# Tuning a minibinder against a ParA family protein

Our target is a ParA family protein from Eubacteriales.

Target sequence: MKKIIGFFGGDSQVGTTMISQSIAECLKTCGKQVLLIKGSGKYGEEFMNGDGRYSLDDIKANIISGKVSYEDMEQVIIESKGLFVISSVRNPFTSKYYPENTYEVMLASVADEFDYIVIDAGNDANLGLMISALNVSDSRYFVTTQQSKAIHRLIQMKKNITQPLGLDGHLIINKYMKDPALFLKRDIESLCEIQNASMVPYLEYGWQMEMEGRTLMHFHKFAKSIEQIVADFEETPKKEKTWKKSFA

Starting minibinder: HDDDLADIIEKILKRMGDDDLLAFLIFMFLLRKALKKLIEEGEKISEEVFRKVFREAYKEIRKYYPDFSLDFEYSFDGYYLIFKDGKIDLRR

This is the structural model for those sequences.
Amino acid sequence: MKKIIGFFGGDSQVGTTMISQSIAECLKTCGKQVLLIKGSGKYGEEFMNGDGRYSLDDIKANIISGKVSYEDMEQVIIESKGLFVISSVRNPFTSKYYPENTYEVMLASVADEFDYIVIDAGNDANLGLMISALNVSDSRYFVTTQQSKAIHRLIQMKKNITQPLGLDGHLIINKYMKDPALFLKRDIESLCEIQNASMVPYLEYGWQMEMEGRTLMHFHKFAKSIEQIVADFEETPKKEKTWKKSFA
Amino acid sequence: HDDDLADIIEKILKRMGDDDLLAFLIFMFLLRKALKKLIEEGEKISEEVFRKVFREAYKEIRKYYPDFSLDFEYSFDGYYLIFKDGKIDLRR
């Protein structure tokens, strides 16, 4: 059974990359086959390295034509650190258009190969990739922080994109600090008009871990917050099927 | 031939105003969703049905983007939206 989980933010600093990769790692430790798609419209994912040779750009013509084969997907899927990964666009300044059905067309040939597909939809750098991720996701997570700029950008994304599409989602407040000088959970829920937000704690080591290509999953408070989010959509694991085959 | 579709789409977007890409993507989403629903229900999409669905999607997007306009001609042939410079398969 395939489930598609999308992570959306209006700002590159809200941490959709840390969140989405941590979710993918958590699902992998549950014995699931996971495809992680770097769909932010920007290159340079510090946690999962593409070698720069293959990305969404290499199958863009096939995506636009509506004909993406299994072999096309094998070209762009790379196994890294026990996860299968598709790198984002190589040149965001020249890759302006992806159609609104990109992921529907793209994933059709490989949908049954994975238990979960996690999409780091990131930011508004590529509207077509973002709209397509909104469309195909079974669960949508809108990511903000306690910063006024991040909250405002999320409100604008809701007004201008998700409301016209008739789509909703869950709220994640990343880098959360209990500081009365900041917007708190209830303030942000009210401003965004989304209840029951999940909070992911701020840890001072986040920047260092990003430089090392690692998530914060070895820190207990962080990992627990991620596990609580995964519990929203992951059934209790049954007997694990060991999947050792590569896409090669 | 398939490589030319990106160029065709860019030409269509250049005929639109500078800020119309978002509205166009949402319009295409609404149009495809409506057509897909009819196909799944077993309906054959006639030109009359297509034009009705097209107008409904266009009206809906203009609630949010009242300045959005399609300044190009189109036609319908099966499940294709046909422009002067090419066609888009609306099933996919």

Every structure and outcome we discuss comes from computation, and none has been measured in an experiment.

## Design 1: L21Q

We begin with L21Q, which is a poorer predicted binder than our baseline, the starting design. Leu21, in the binder's second helix, rests against the target's Tyr97. With glutamine there, the complex cannot be placed reliably, so we have no new contacts to inspect. A polar amide is probably a weaker partner than leucine for that aromatic ring.

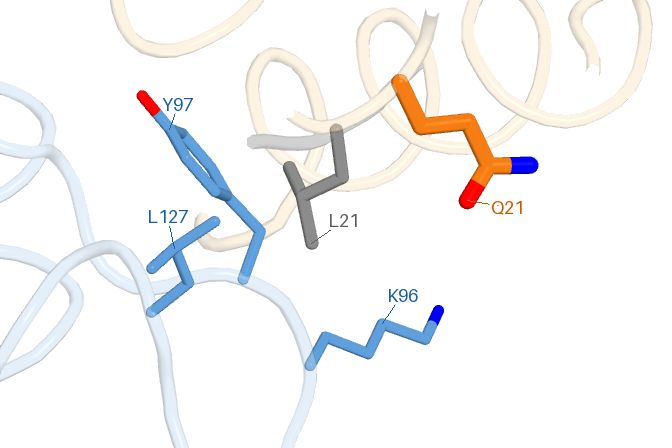
L21Q near the target's Lys96, Tyr97 and Leu127, with the old side chain in gray, the new one in orange and target residues in blue. In every panel, a dashed line is a polar contact in that particular model; the discussion ignores those that don't recur across predictions.

## Design 2: L5Y/L21E

Combining L5Y with L21E gives a far poorer predicted binder. Leu5, in the binder's first helix, has no consistent contact to lose, while Leu21 gives up its hydrophobic side chain beside the target's Tyr97. The pose is again uncertain. Charge at position 21 is a plausible culprit, but we cannot separate it from the bulky tyrosine at position 5.

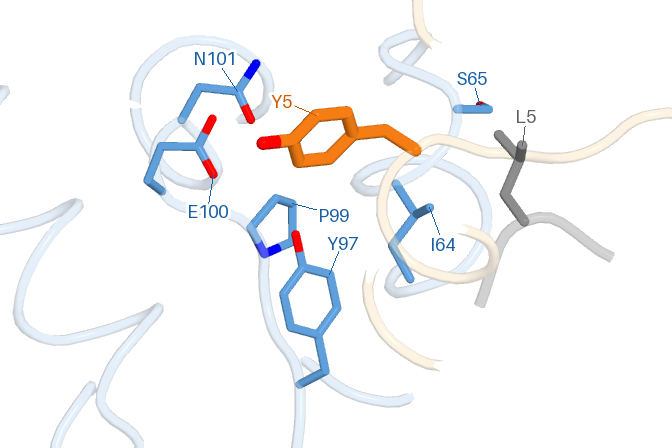
L5Y, with the variant overlaid on the earlier design's pose, shown with the target's Ile64, Ser65, Tyr97 and Pro99 to Asn101.

## Design 3: L25R

With L25R, we get a poorer predicted binder. The binder's Leu25, in the second helix, nestles among Pro99, Leu127, Gly128 and Ile131 of the target, a largely nonpolar patch. The arginine variant has no dependable pose. Burying a charge means stripping away its water, and this patch likely offers too little in return.

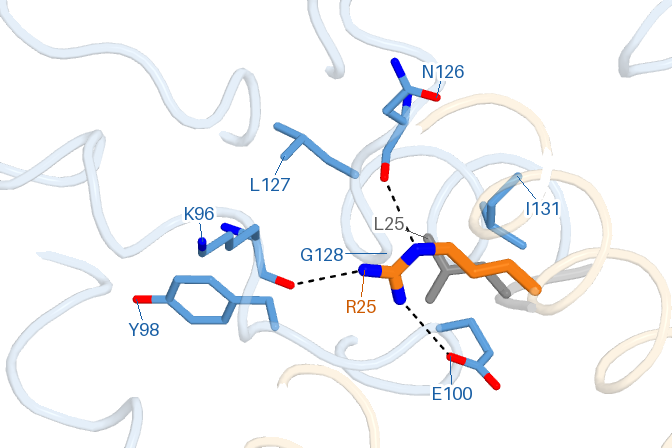
L25R with nearby target residues, including Glu100, Leu127, Gly128 and Ile131.

## Design 4: R92M

R92M is neither a better nor a poorer predicted binder. Arg92, at the binder's C-terminus, hydrogen-bonds to the backbone of the target's Gly66 and uses its own backbone to bond with Asn101. It also sits near the target's Lys67, a like charge. Methionine makes no lasting contact. Perhaps lost bonds and relieved repulsion cancel, or perhaps this end simply contributes little. We keep arginine.

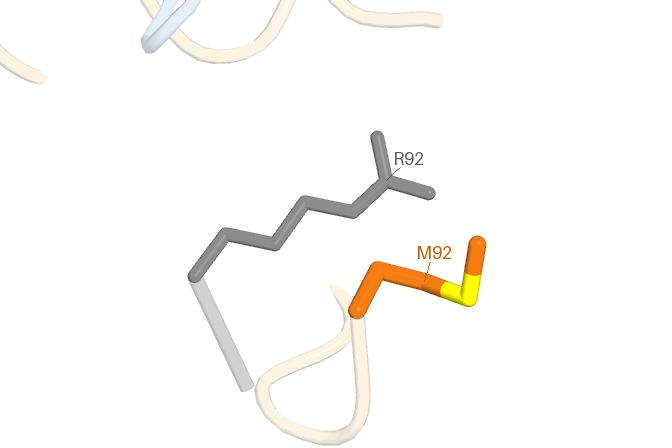
R92M, with the old binder overlaid on the new pose and no target residue near enough to draw.

## Design 5: L5I

L5I leaves us with an essentially equivalent predicted binder. Where the binder's Leu5 has no regular partner, isoleucine just grazes the target's Ile64. Such a glancing touch apparently adds little, and the baseline stands.

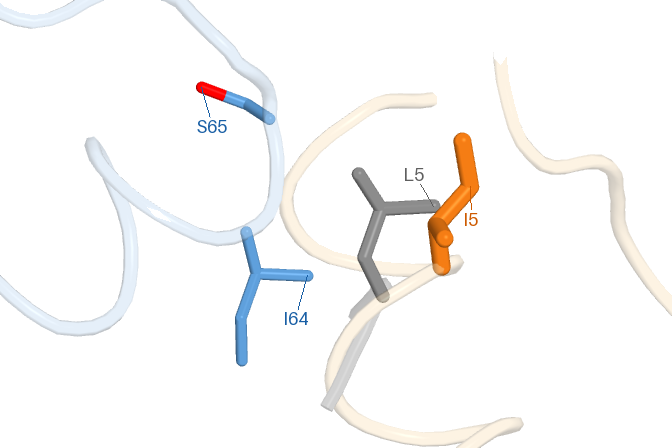
L5I beside the target's Ile64 and Ser65.

## Design 6: Y65Q/R92S

The pair Y65Q/R92S makes a far poorer predicted binder, with no trustworthy pose. Both original binder residues sit in loops and hydrogen-bond to the target's backbone, Tyr65 at Asn160 and Arg92 at Gly66. Since methionine is tolerated at position 92, we might suspect the loss of Tyr65, whose rigid ring can hold a hydroxyl in place. But neither mutation is tested alone.

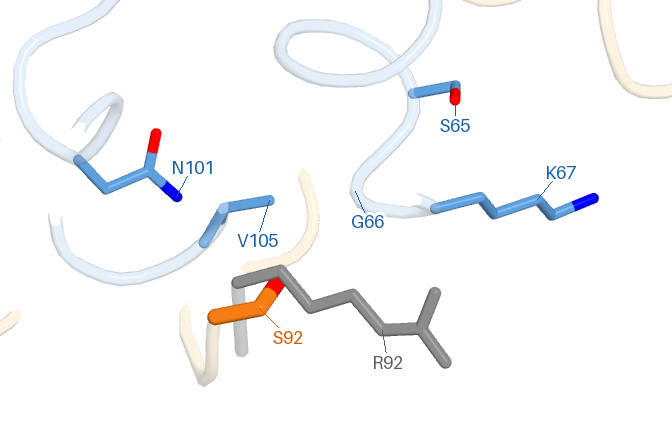
R92S with the target's Ser65, Gly66, Lys67, Asn101 and Val105.

## Design 7: L25Y

For L25Y, the result is a comparable predicted binder. Tyrosine retains leucine's contacts with the target's Pro99, Leu127 and Gly128, exchanges Ile131 for Glu100, and hydrogen-bonds to the backbone of Lys96 and Tyr98.

Around it, the binder's Lys14 and Leu21 gain contacts, while Leu22 leaves the target's Leu127, Ile26 leaves Pro164, and Lys36 loses its salt bridge to Glu104. The site seems to accept a large neutral ring, with gains and losses balancing. Leucine stays.

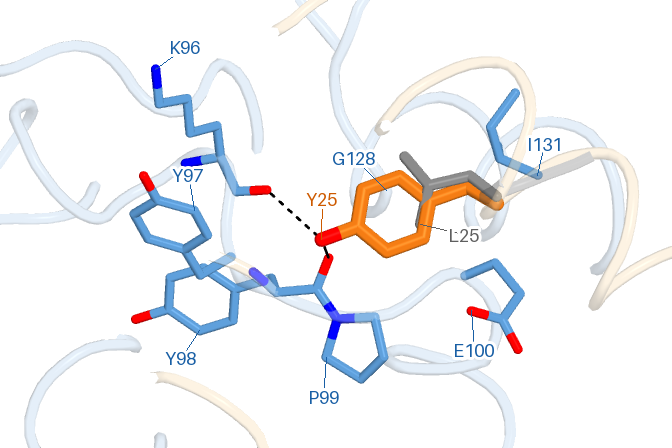
L25Y among the target's Lys96 to Glu100, Gly128 and Ile131.

## Design 8: F24Y/L30M

Next comes F24Y/L30M, a poorer predicted binder. Both residues belong to the binder's second helix and only brush the target, Phe24 at Tyr97 and Leu30 at Pro164. The variant's pose is unreliable, and such faint contacts do not explain the decline. Either mutation might disturb the binder's own core.

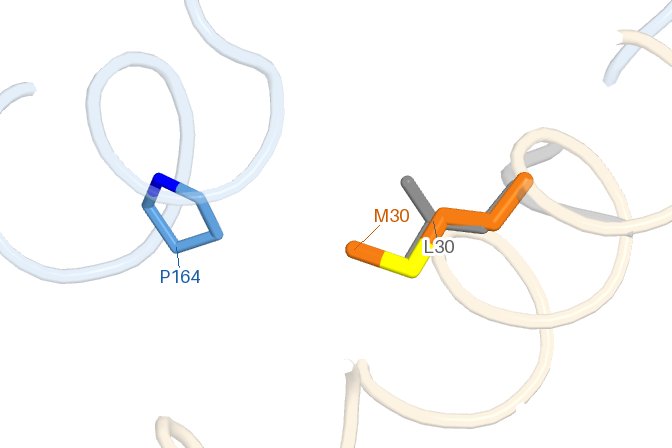
L30M next to the target's Pro164.

## Design 9: F29M

F29M yields a better predicted binder. In the binder's second helix, Phe29 lies against the target's Asn135 and Leu165. Methionine holds on to both and also reaches Glu100 and Ile131, suggesting that a nonaromatic hydrophobic side chain fits here more comfortably than a rigid ring.

The binder's Arg32 also settles against the target's Glu100, and Arg92 against Val105, although Leu25 loses Gly128 and the salt bridge from Lys36 to Glu104 disappears. We carry F29M forward as the baseline.

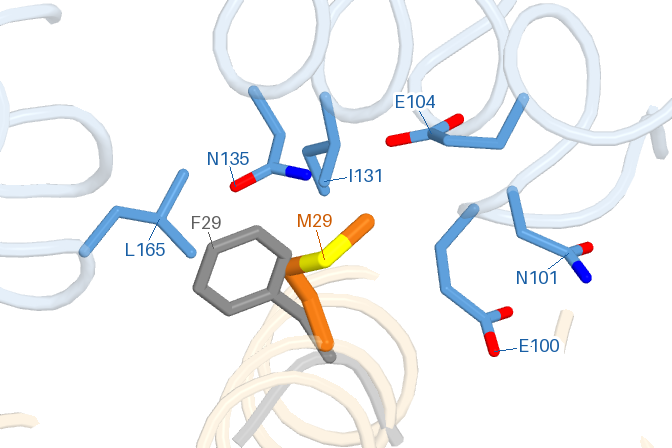
F29M surrounded by the target's Glu100, Asn101, Glu104, Ile131, Asn135 and Leu165.

## Design 10: M29V

At the same position, M29V is about as good a predicted binder as the new baseline. Valine still meets the target's Glu100, Asn135 and Leu165, but misses Ile131, and the binder's Arg32 no longer leans on Glu100. So methionine's length seems dispensable, and replacing the ring may be what matters. We stay with Met29.

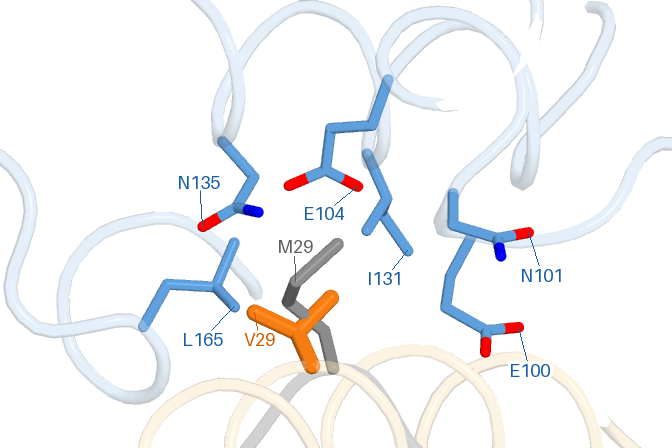
M29V with the target's Glu100, Ile131, Asn135 and Leu165 among its neighbors.

## Design 11: L13Y

Introducing L13Y produces a better predicted binder. Leu13, in the binder's first helix, touches the target's Tyr97, and tyrosine extends that contact to Pro99. Aromatic rings often sit well against proline, which may explain the gain.

The binder's Lys14 now meets Tyr97 too, while Ile9 leaves it. Binder Glu10 loses a hydrogen bond to the target's Ser95, and Arg92 loses Val105. L13Y joins F29M in the baseline.

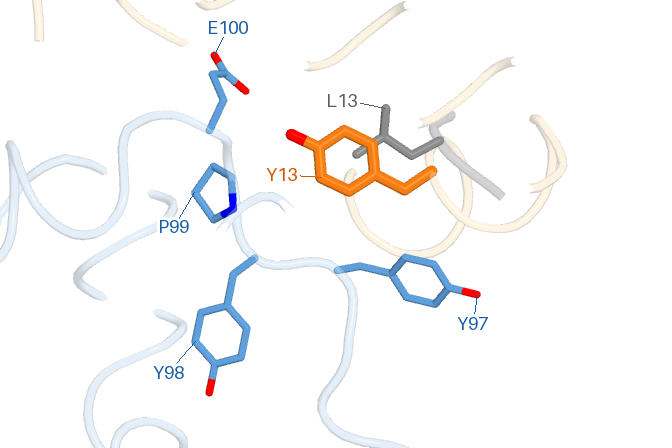
L13Y alongside the target's Tyr97, Tyr98, Pro99 and Glu100.

## Design 12: D2M

D2M is a better predicted binder as well. At the start of the binder's first helix, Asp2 only skims the target's Ala61, Asn62 and Ser65. Methionine lies firmly against the same residues, though binder Ala6 loses touch with the target's Ile64. A longer, uncharged side chain probably covers this helical surface better than a short carboxylate that prefers water. The baseline takes on D2M.

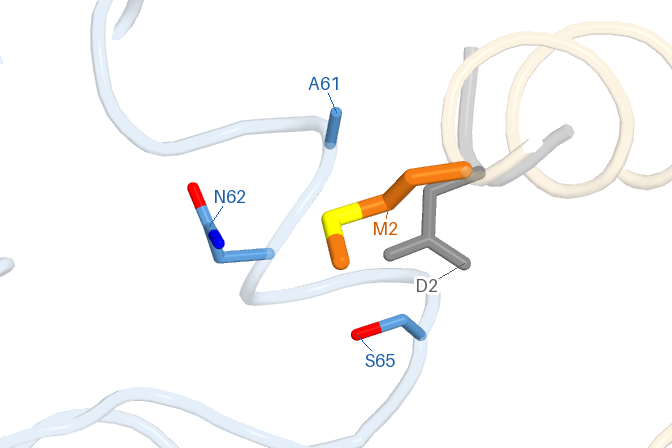
D2M against the target's Ala61, Asn62 and Ser65.

## Design 13: L25E

Returning to position 25, L25E gives a far poorer predicted binder. In the current baseline, Leu25 touches the target's Glu100 and Leu127. Glutamate hydrogen-bonds to the backbone of Gly128, but loses Leu127 and remains against Glu100, another acid.

The binder's Ile26, Arg32 and Lys33 also lose interactions with the target's Ile131, Glu100 and Asn135, respectively, while Arg92 regains its bond to the Gly66 backbone. Recall that arginine also does poorly here and tyrosine is tolerated. We can infer that this site disfavors charge of either sign.

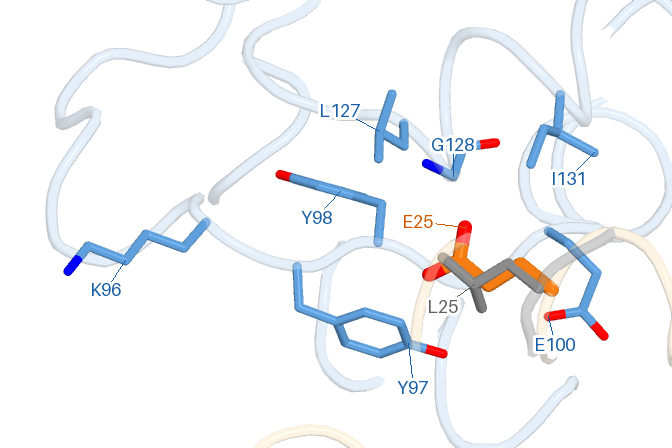
L25E with target residues including Glu100, Leu127, Gly128 and Ile131.

## Design 14: L22I

With L22I, we have much the same predicted binder. Leu22, in the binder's second helix, spans the target's Leu127 and Ile161. Isoleucine keeps only Leu127, and binder Ile26 slips off the target's Ile131. Preserving hydrophobic character may be enough here, despite the thinner contact. We retain leucine.

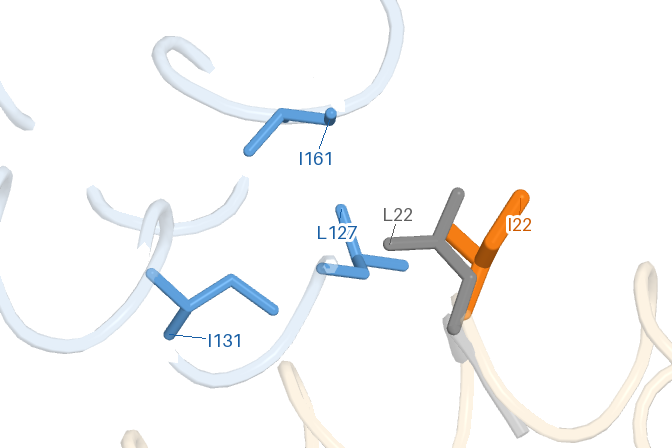
L22I near the target's Leu127, Ile131 and Ile161.

## Design 15: A6E/K33R

Together, A6E and K33R make a better predicted binder. In the binder's first helix, Ala6 touches only the target's Ala61, whereas glutamate stretches along Lys60, Ala61 and Ile64. The lysine's positive charge may help, although no salt bridge to Glu6 appears.

In the second helix, Lys33 touches and hydrogen-bonds to the target's Asn135. Arginine keeps that bond, adds one to the backbone of Leu165, and rests against that leucine. Its broad guanidinium group is well suited to such bridging. We cannot divide the credit, and both mutations enter the baseline.

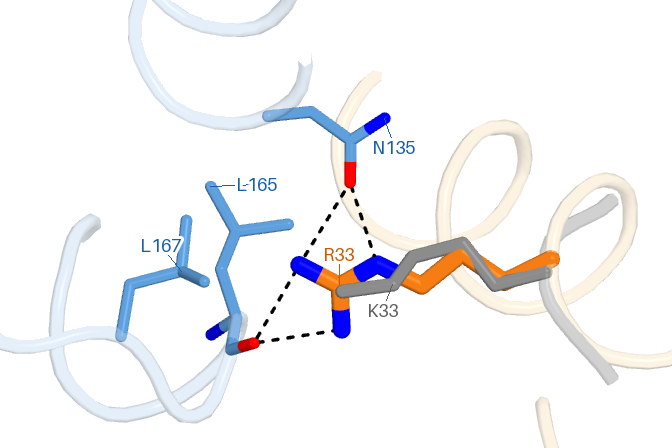
K33R beside the target's Asn135, Leu165 and Leu167.

## Design 16: E10D/K14A

E10D/K14A turns out to be a far poorer predicted binder. The binder's Glu10 forms a salt bridge with the target's Lys60, and both Glu10 and Lys14 lie against Tyr97. The shorter aspartate pairs with Lys96 instead, while touching and hydrogen-bonding to Tyr97. Alanine at position 14 has no stable partner.

Contacts shift along the binder's first helix: Tyr13 loses the target's Tyr97, Glu6 loses Lys60, Ile9 loses Ile64, and Met2, Glu6 and Ile9 pick up new ones. The long side chains may hold this helix in register, though we cannot say which matters more.

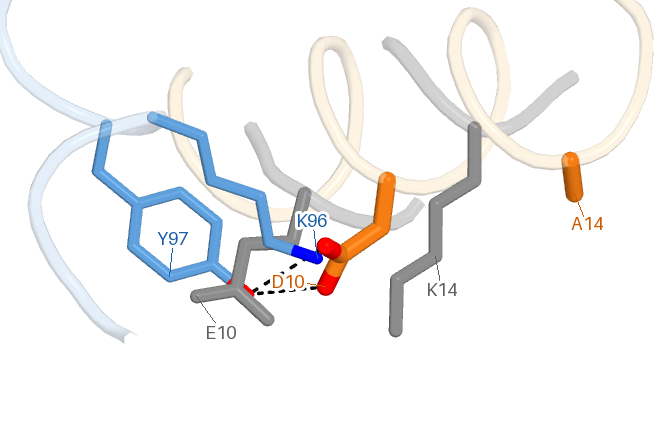
E10D/K14A near the target's Lys96 and Tyr97, with the old binder overlaid on the new pose.

## Design 17: Y64F

Y64F is a predicted binder on a par with the baseline. Tyr64, in the binder's third helix, lies against the target's Gln163 and Pro164, and phenylalanine does likewise. Elsewhere, the backbone of binder Arg92 gains a hydrogen bond to the target's Asn101. The ring appears sufficient without its hydroxyl, and the baseline is unchanged.

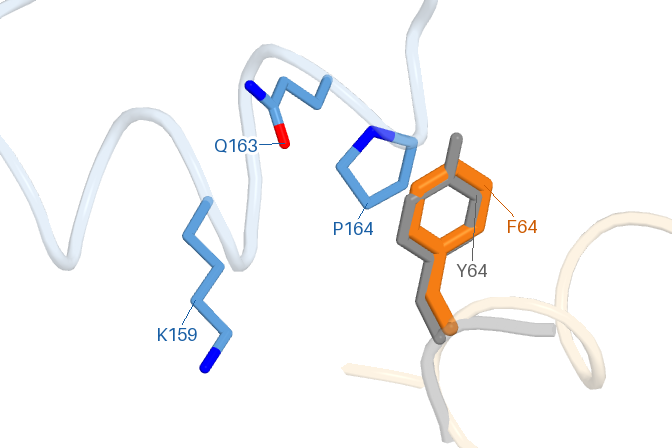
Y64F with the target's Lys159, Gln163 and Pro164.

## The resulting design: D2M/A6E/L13Y/F29M/K33R

Our best overall is design 15, a far better predicted binder than the starting sequence, with a confidently modelled interface.

Final sequence: HMDDLEDIIEKIYKRMGDDDLLAFLIFMMLLRRALKKLIEEGEKISEEVFRKVFREAYKEIRKYYPDFSLDFEYSFDGYYLIFKDGKIDLRR

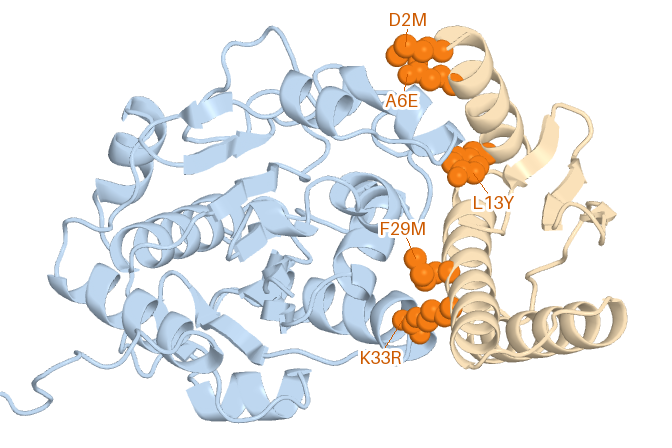
The whole final complex, with the target in pale blue, the binder in pale orange and side chains that differ from the start as orange spheres.

## What this target wants from a binder

The predictions favor a hydrophobic face on the binder's second helix. Positions 21, 22, 25, 26 and 29 cover the target's Tyr97, Leu127, Ile131, Ile161 and Leu165. Leucine suits position 21, leucine or isoleucine 22, and leucine or tyrosine 25, while methionine or valine is preferred to phenylalanine at 29. Beside this face, binder Arg32 pairs with the target's Glu100, and Arg33 bridges Asn135 and the Leu165 backbone.

On the first helix, they favor methionine at position 2 against the target's Ala61 and tyrosine at 13 against Tyr97. Long side chains at 6, 10 and 14 reach the target's Lys60, Ile64 and Tyr97, although that evidence comes from paired mutations, as it does for Arg33. Farther along the binder, either aromatic ring tried at 64 serves against the target's Pro164, and Tyr65 seems worth keeping for its bond to the Asn160 backbone.

The predictions argue against glutamine at 21 and either charge at 25. They also disfavor the pairs L5Y/L21E, Y65Q/R92S, F24Y/L30M and E10D/K14A, even though the last of these forms a new salt bridge and hydrogen bond. On this target, new polar contacts do not appear to make up for losing a good fit.